# Substitutions in a minibinder against a Flavobacteriaceae PAS domain-containing protein

The target was a PAS domain-containing protein from Flavobacteriaceae.

Target sequence: MKYSLNKMMALDVYLSALNNADYKTVVNTLEPDNKGRMPLQSWDVIKEARLSLFEKAERQRDINCIKTLAKKLHWKNNIDTIFNNANFEALVVTDLHQNIVWVNKGFTKMTGYAKVEALNKTPRFLQGPETNVNTKTQIKNNLKQNIPFKTQVINYKKNGTKYNCEVKIFPLFNYTSKTHFIALEQQVS

Starting binder sequence: SHISLANFLEIVRLIREAARDAEEKVEEMEREDDPESGFDYEALREAFREELKKLFIEMVKAAQ

Co-folded model of the target and the binder:
């Protein structure tokens, strides 16, 4: 049985450090003075702390999923090195033929496509009229290399909205054989 | 060191609201999660409790 955070927090935070005598002392020293409300700055601090912690948790959840895939598919890459100092919103794992085999929740948030809509397709379904042909050619050529690369490509969300996507692509190896690619993706201005 | 009743009650209200919002978000993350992720949501709740305890103490000190 899980305890709700909101049922525990105010009592837990303040009273956890006090015995009964200290509690009574604090209550008796409370001033009925109306010095006004807490500054709005205190609200912003609370919101920032929660947002940062959630962002870290979602990031770690995604990395855990990739580590699970790495064990299952026998990738020898150092997964932590791939994600070190790397920002991403979306993760896409493909086979050698660019068929999508896995995406994170951030992919759906960024593109509007559900995971089931993307699986077993190439990323071509994200392309549209302004997607640069030279960029697509550069990607195809770089995928033949055995080294990571970065590029920007114009993609289209499910609702038709155009966005410029920064894509960092890493080849994934089973020992010496390339088997998959992972793309770390981020919408840029 | 004294804190006004109004400030103390406002701090309690803010922390309770933050705790409720955090629990709602953790529940949402858990519902959306791939079962194979292995992510420890109880550890996340504990991290939020600790952060909110720190914040509560800091806000009480600032209101004194």
């Amino acid at each position: 049985m899980k305890y709700s955070l909101n049922k525990m927090m105010a009592l837990d935070v303040y009273l956890s450090a006090l015995n009964n005598a200290d509690y009574k002392t604090v209550v008796n020293t409370l001033e009925p003075d109306n010095k006004g409300r807490m500054p709005l700055q205190s609200w912003d601090v609370i919101k920032e702390a929660r947002l940062s912690l959630f962002e870290k948790a979602e990031r770690q959840r995604d990395i855990n999923c990739i580590k699970t895939l790495a064990k299952k598919l026998h990738w020898k890459n150092n997964i932590d090195t791939i994600f070190n100092n790397a920002n991403f919103e979306a993760l896409v794992v493909t086979d050698l033929h660019q068929n999508i085999v896995w995406v994170n929740k951030g992919f759906t948030k960024m593109t509007g496509y559900a995971k089931v809509e993307a699986l077993n397709k190439t990323p071509r379904f994200l392309q549209g009229p302004e997607t640069n042909v030279n960029t697509k050619t550069q990607i195809k050529n770089n995928l033949k290399q055995n080294i990571p690369f970065k590029t920007q490509v114009i993609n289209y969300k499910k609702n038709g909205t155009k966005y410029n996507c920064e894509v960092k692509i890493f080849p994934l190896f089973n020992y010496t054989s390339k088997t998959h690619f992972i793309a770390l993706e981020q919408q840029v201005s | 060191s004294h804190i006004s009743l109004a400030n103390f009650l406002e701090i309690v209200r803010l922390i309770r609201e933050a705790a409720r919002d955090a629990e709602e978000k953790v529940e949402e993350m858990e519902r959306e999660d791939d079962p194979e992720s292995g992510f420890d949501y109880e550890a996340l709740r504990e991290a939020f409790r600790e952060e909110l305890k720190k914040l509560f103490i800091e806000m009480v000190k600032a209101a004194q």

All structures and binding outcomes described here came from computation rather than measurement.

## Round 1: phenylalanine 39 to glutamine, lysine 53 to tyrosine

The variant with Gln39 and Tyr53 was set against the starting design, and its predicted binding was inferior. The start remained the running best.

Binder Phe39, in the loop between the two helices, had rested against target Ala57, Gln60 and Arg61, while Lys53 in the second helix met target Asp12. The variant could not be placed reliably, so its contacts were unknown. Losing the aromatic ring was a plausible cost, although neither substitution was tested alone.

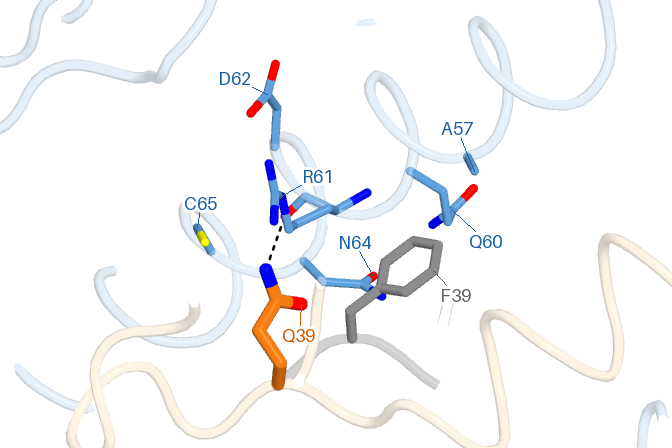
Phenylalanine 39 to glutamine, with the old side chain gray, the new one orange and target residues, including Ala57, Gln60 and Arg61, blue. Only one of the repeated predictions is pictured each time, with dashes for its possible hydrogen bonds; only those that persist from model to model count as bonds in the text.

## Round 2: methionine 29 to glutamate, leucine 55 to valine

For the variant with Glu29 and Val55, the interface was predicted to bind worse, and the pair was dropped.

Met29, in the binder's first helix, had lain against target Ala57 and Glu58, and Leu55, in the second, against target Ile46. No dependable pose emerged. A carboxylate near target Glu58 might have been repelled, and the shorter valine might have fallen short of its partner.

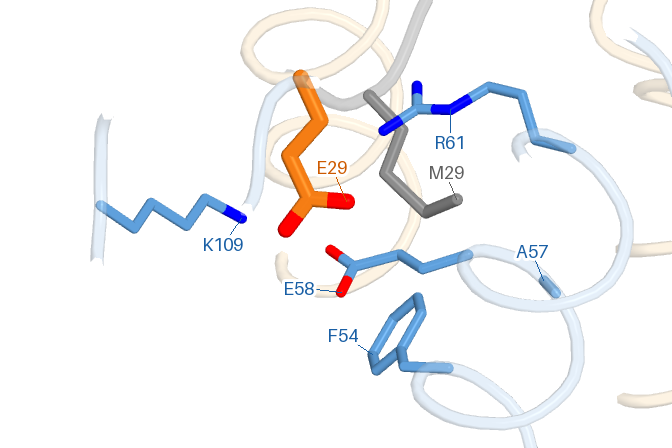
Methionine 29 to glutamate, laid onto the earlier design's pose beside target Ala57, Glu58 and Arg61.

## Round 3: isoleucine 3 to serine

With isoleucine 3 changed to serine, the binder was expected to track the running best closely. Isoleucine stayed.

Near the binder's amino terminus, Ile3 had shared a backbone hydrogen bond with target Glu31. Serine held no lasting contact, and the pose shifted, breaking binder Leu5's backbone bond to the same glutamate and parting binder His2 from target Thr29. These terminal contacts therefore seemed dispensable.

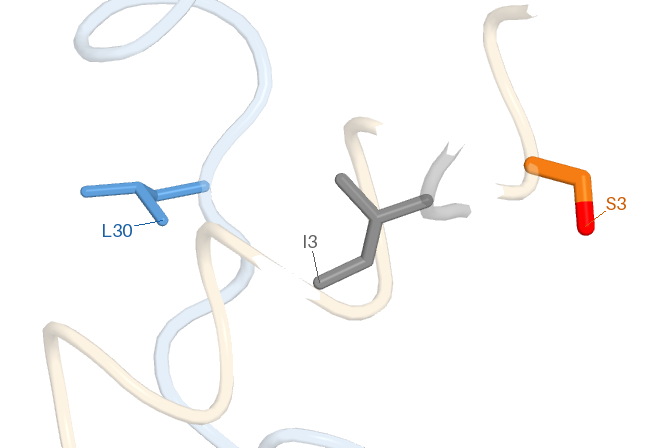
Isoleucine 3 to serine, near target Leu30.

## Round 4: arginine 20 to glutamine, methionine 59 to serine

Introducing Gln20 and Ser59 left predicted binding intact. Neither was carried forward.

Arg20 in the binder's first helix had leaned on target Asn6, which glutamine only grazed. In the second helix, serine gave up Met59's contact with target Ile46. Either these contacts mattered little or new ones compensated, such as binder Phe48 against target Leu5.

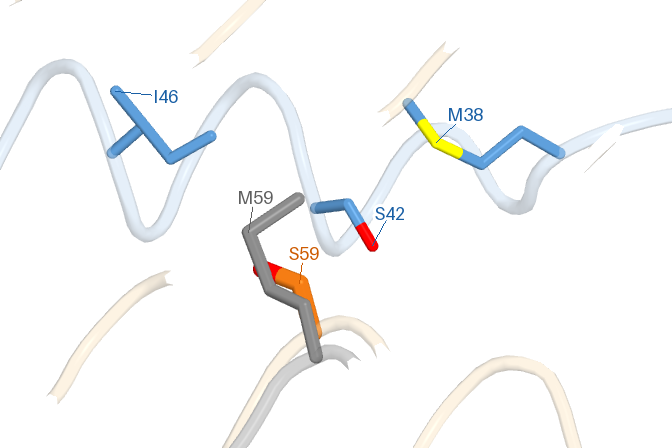
Methionine 59 to serine, with target Met38, Ser42 and Ile46.

## Round 5: arginine 13 to aspartate, lysine 53 to tryptophan

Compared with the running best, the variant with Asp13 and Trp53 was indistinguishable in computed binding, and it was set aside.

Arg13 in the binder's first helix had stood near the like charge of target Arg37, so an acid might have relieved repulsion. Tryptophan replaced the lysine beside target Asp12. With the pose uncertain, contacts could not explain the result.

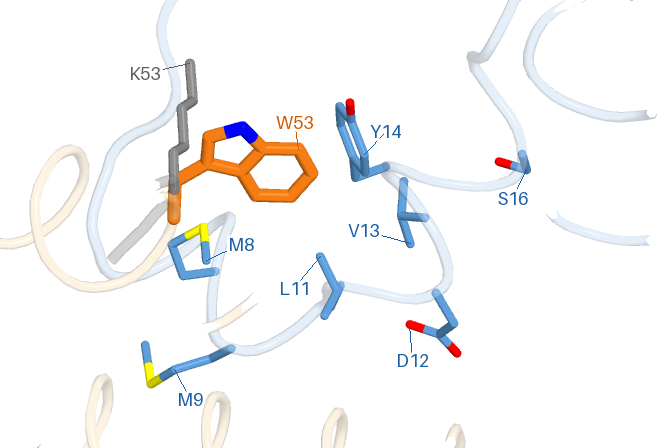
Lysine 53 to tryptophan, among target residues including Met9, Asp12 and Val13.

## Round 6: arginine 16 to isoleucine, phenylalanine 56 to tryptophan

For the variant with Ile16 and Trp56, the modelled interface bound no differently, and the running best stood.

Binder position 16, in the first helix, exchanged target Ala10 for Leu15. In the second helix, Phe56 had pressed on target Val13, whereas tryptophan merely brushed target Tyr14. The binder shifted, losing its backbone bonds to target Glu31 but gaining contacts with target Met8 and Trp43, apparently an even trade.

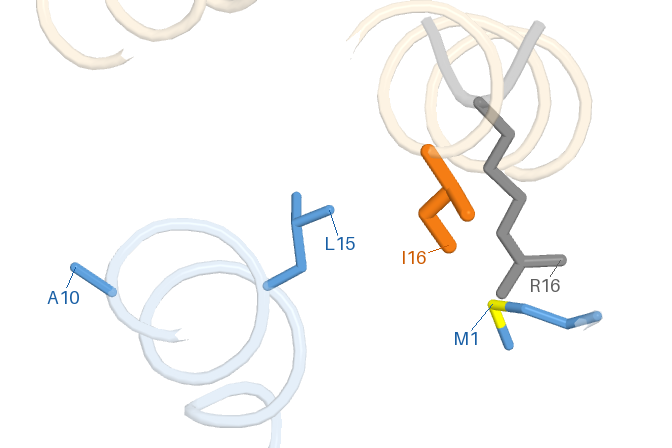
Arginine 16 to isoleucine, with target Met1, Ala10 and Leu15.

## Round 7: methionine 29 to phenylalanine, glutamate 32 to phenylalanine, aspartate 33 to threonine

As long as it carried Phe29, Phe32 and Thr33, the binder was predicted to underperform the running best. All were discarded.

These positions lay where the binder's first helix entered the loop. Met29 had contacted target Ala57 and Glu58, Glu32 had a backbone hydrogen bond to target Lys105, and Asp33 had a salt bridge with target Arg61. The new arrangement was unresolved, but removing acids beside basic residues and adding rigid rings could both have hurt.

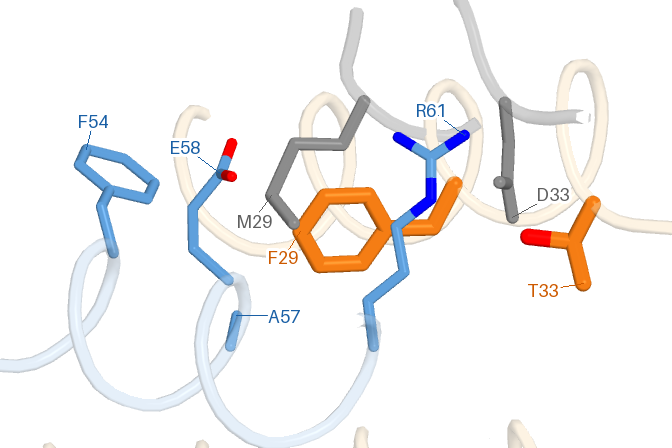
Methionine 29 to phenylalanine and aspartate 33 to threonine, near target Ala57, Glu58 and Arg61.

## Round 8: alanine 22 to isoleucine

Changing alanine 22 to isoleucine left computed binding about the same, so alanine remained.

From the binder's first helix, Ala22 had scarcely reached target Leu5, Arg50 and Phe54. Isoleucine settled against them, but binder Ala19 and Leu52 both lost target Met9, which may have offset the added packing.

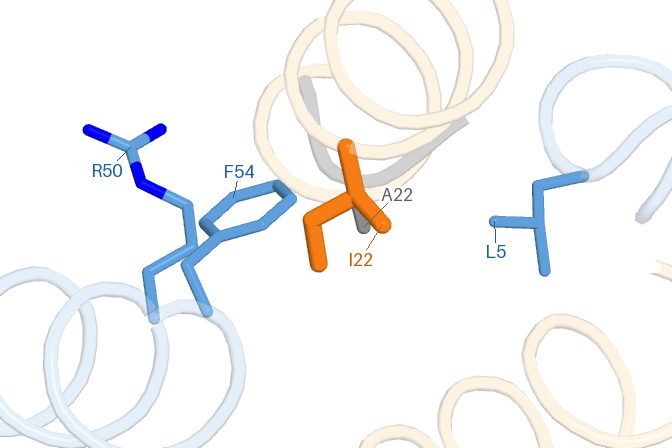
Alanine 22 to isoleucine, with target Leu5, Arg50 and Phe54.

## Round 9: leucine 14 to methionine, alanine 47 to methionine

The variant with Met14 and Met47 was set against the running best, and its predicted binding was far superior. It became the running best.

In the binder's first helix, Leu14 had contacted target Trp43, whereas Met14 spread across target Met38, Ser42, Trp43 and Ile46. In the second helix, Ala47 had just skimmed target Leu53, while Met47 lay against target Lys56. Methionine's long, flexible chain probably followed surfaces that the shorter residues missed, but the gain could be assigned only to the pair.

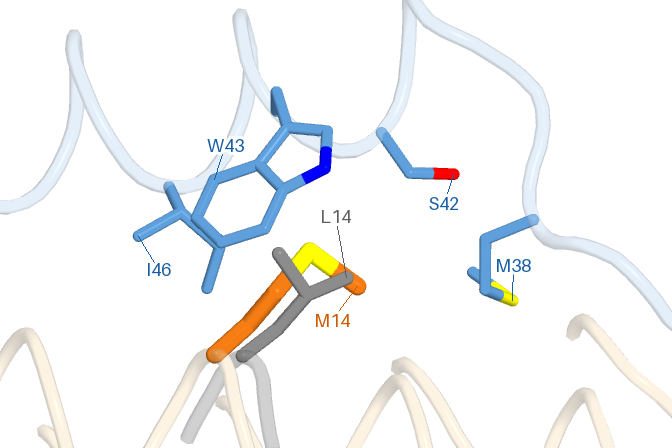
Leucine 14 to methionine, with target Met38, Ser42, Trp43 and Ile46.

## Round 10: alanine 22 to leucine

For the alanine 22 to leucine variant, the interface was predicted to bind far better, and leucine was carried forward.

Binder Ala22 had made only glancing contact with target Leu5 and Phe54. Leucine nestled against target Leu53 and Phe54, although binder Phe48 lost the latter. Branching farther from the backbone than isoleucine may have suited this hydrophobic patch. However, isoleucine had been tried without Met14 and Met47, so shape was not the only difference.

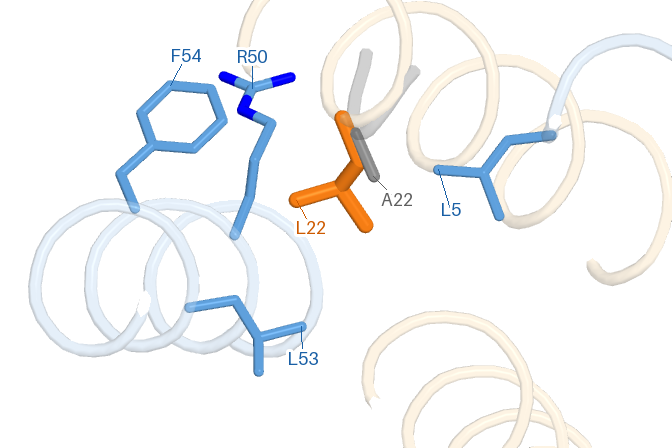
Alanine 22 to leucine, with target Leu5, Arg50, Leu53 and Phe54.

## Round 11: glutamate 17 to alanine, lysine 25 to glutamine, glutamate 28 to lysine

With Ala17, Gln25 and Lys28 in its first helix, the binder was expected to fall far below the running best. None was kept.

Binder Lys25 had formed a salt bridge with target Glu58. Glutamine lost it, while staying against target Phe54 and hydrogen bonding to its backbone. Lys28 turned a salt bridge with target Lys105 into a meeting of like charges, and Ala17 gave up a faint contact with target Trp43. Disrupted charge pairing seemed the likeliest cause.

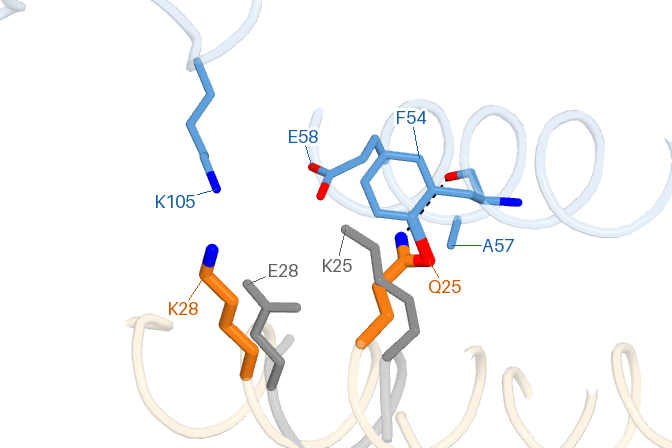
Lysine 25 to glutamine and glutamate 28 to lysine, near target Phe54, Glu58 and Lys105.

## Round 12: alanine 18 to leucine, arginine 20 to methionine, glycine 38 to aspartate

Introducing Leu18, Met20 and Asp38 raised predicted binding, and all three entered the running best.

In the binder's first helix, Ala18 had hardly met target Ile46, whereas leucine rested on target Arg50. Met20 lost arginine's light contacts with target Asn6 and Met9. In the loop, Gly38 had grazed target Asn64, and aspartate now hydrogen bonded to both Asn64 and Thr68. New packing and a polar anchor could each have contributed.

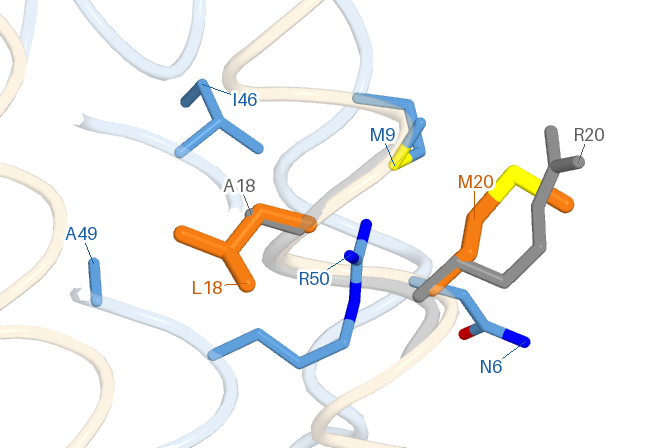
Alanine 18 to leucine and arginine 20 to methionine, near target Asn6, Met9, Ile46 and Arg50.

## Round 13: aspartate 38 to threonine

Set against the running best, the aspartate 38 to threonine variant was indistinguishable in predicted binding. Aspartate was retained.

Threonine preserved the binder loop's hydrogen bonds to target Asn64 and Thr68, suggesting that these neutral polar partners did not require a negative charge.

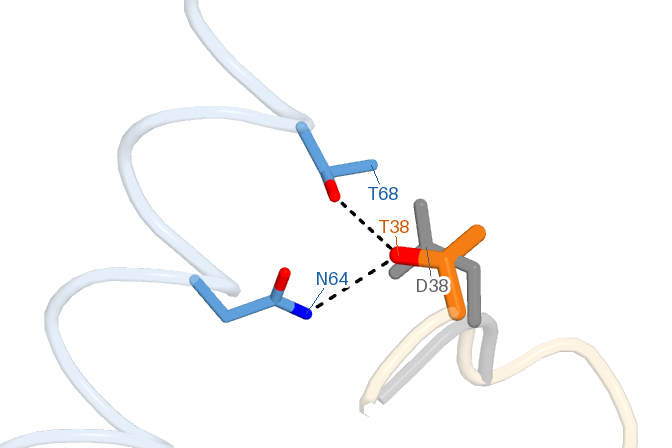
Aspartate 38 to threonine, with target Asn64 and Thr68.

## Round 14: arginine 13 to leucine, methionine 59 to tryptophan

For the variant with Leu13 and Trp59, the computed interface bound no differently, and neither substitution was adopted.

Binder Arg13 by now only brushed target Trp43, and leucine found no stable partner. Binder position 59 traded target Ile46 for Val45. Together with the earlier aspartate and serine variants, this suggested that both positions were permissive.

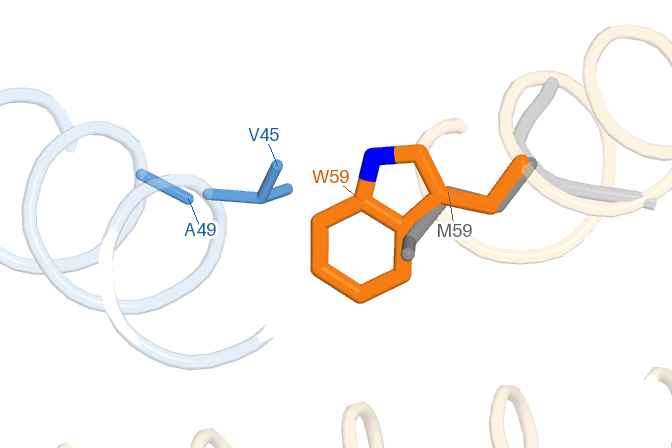
Methionine 59 to tryptophan beside target Val45 and Ala49, with the old binder laid onto the new pose.

## Round 15: lysine 25 to valine, methionine 29 to lysine

With Val25 and Lys29 included, the binder was predicted to underperform the running best by a wide margin. The pair was rejected.

Binder Val25 still touched target Phe54 but lost the salt bridge to target Glu58. Lys29 took over that bridge, yet gave up methionine's contact with target Ala57 and brought positive charge close to target Arg61 and Lys105. Repulsion and lost packing probably outweighed the relocated ion pair.

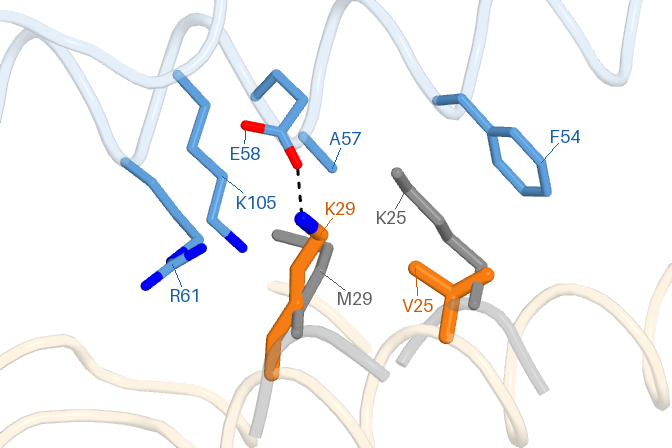
Methionine 29 to lysine and lysine 25 to valine, near target Phe54, Glu58, Arg61 and Lys105.

## The final design

The round 12 design ranked best overall, with predicted binding far better than the start and a confidently modelled interface. It carried Met14, Leu18, Met20, Leu22, Asp38 and Met47.

Final binder sequence: SHISLANFLEIVRMIRELAMDLEEKVEEMEREDDPESDFDYEALREMFREELKKLFIEMVKAAQ

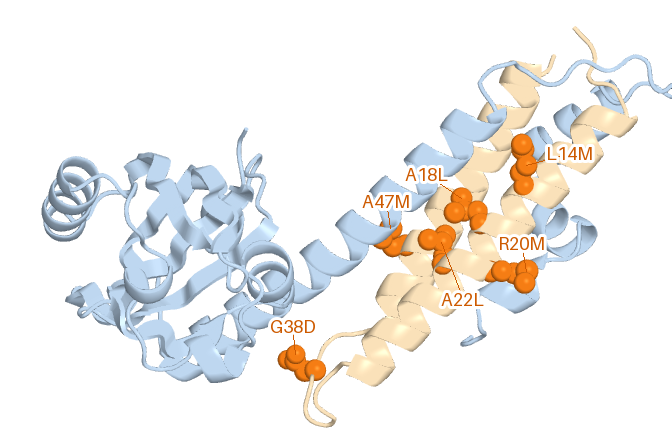
The final complex, with the target pale blue, the binder pale orange and side chains differing from the start as orange spheres.

## What this target wanted from a binder

The predictions favored nonpolar side chains long enough to reach the target's helical surface. The clearest case was binder Leu22 against target Leu53 and Phe54. Support came only in combinations for Met14 beside target Trp43 and Ile46, Met47 on target Lys56, and Leu18 on target Arg50.

They also favored matched polar partners: binder Lys25 opposite target Glu58, acids at binder positions 28, 32 and 33 near target Arg61 and Lys105, and aspartate or threonine at binder position 38 for target Asn64 and Thr68. Binder positions 3, 13, 16, 56 and 59 tolerated the changes tried.

Every variant replacing binder Lys25, Met29 or Phe39 had poorer predicted binding, although none isolated the substitution. The predictions thus favored keeping those residues, and avoiding a charge or a rigid ring at position 29 and any further positive charge beside target Arg61 and Lys105.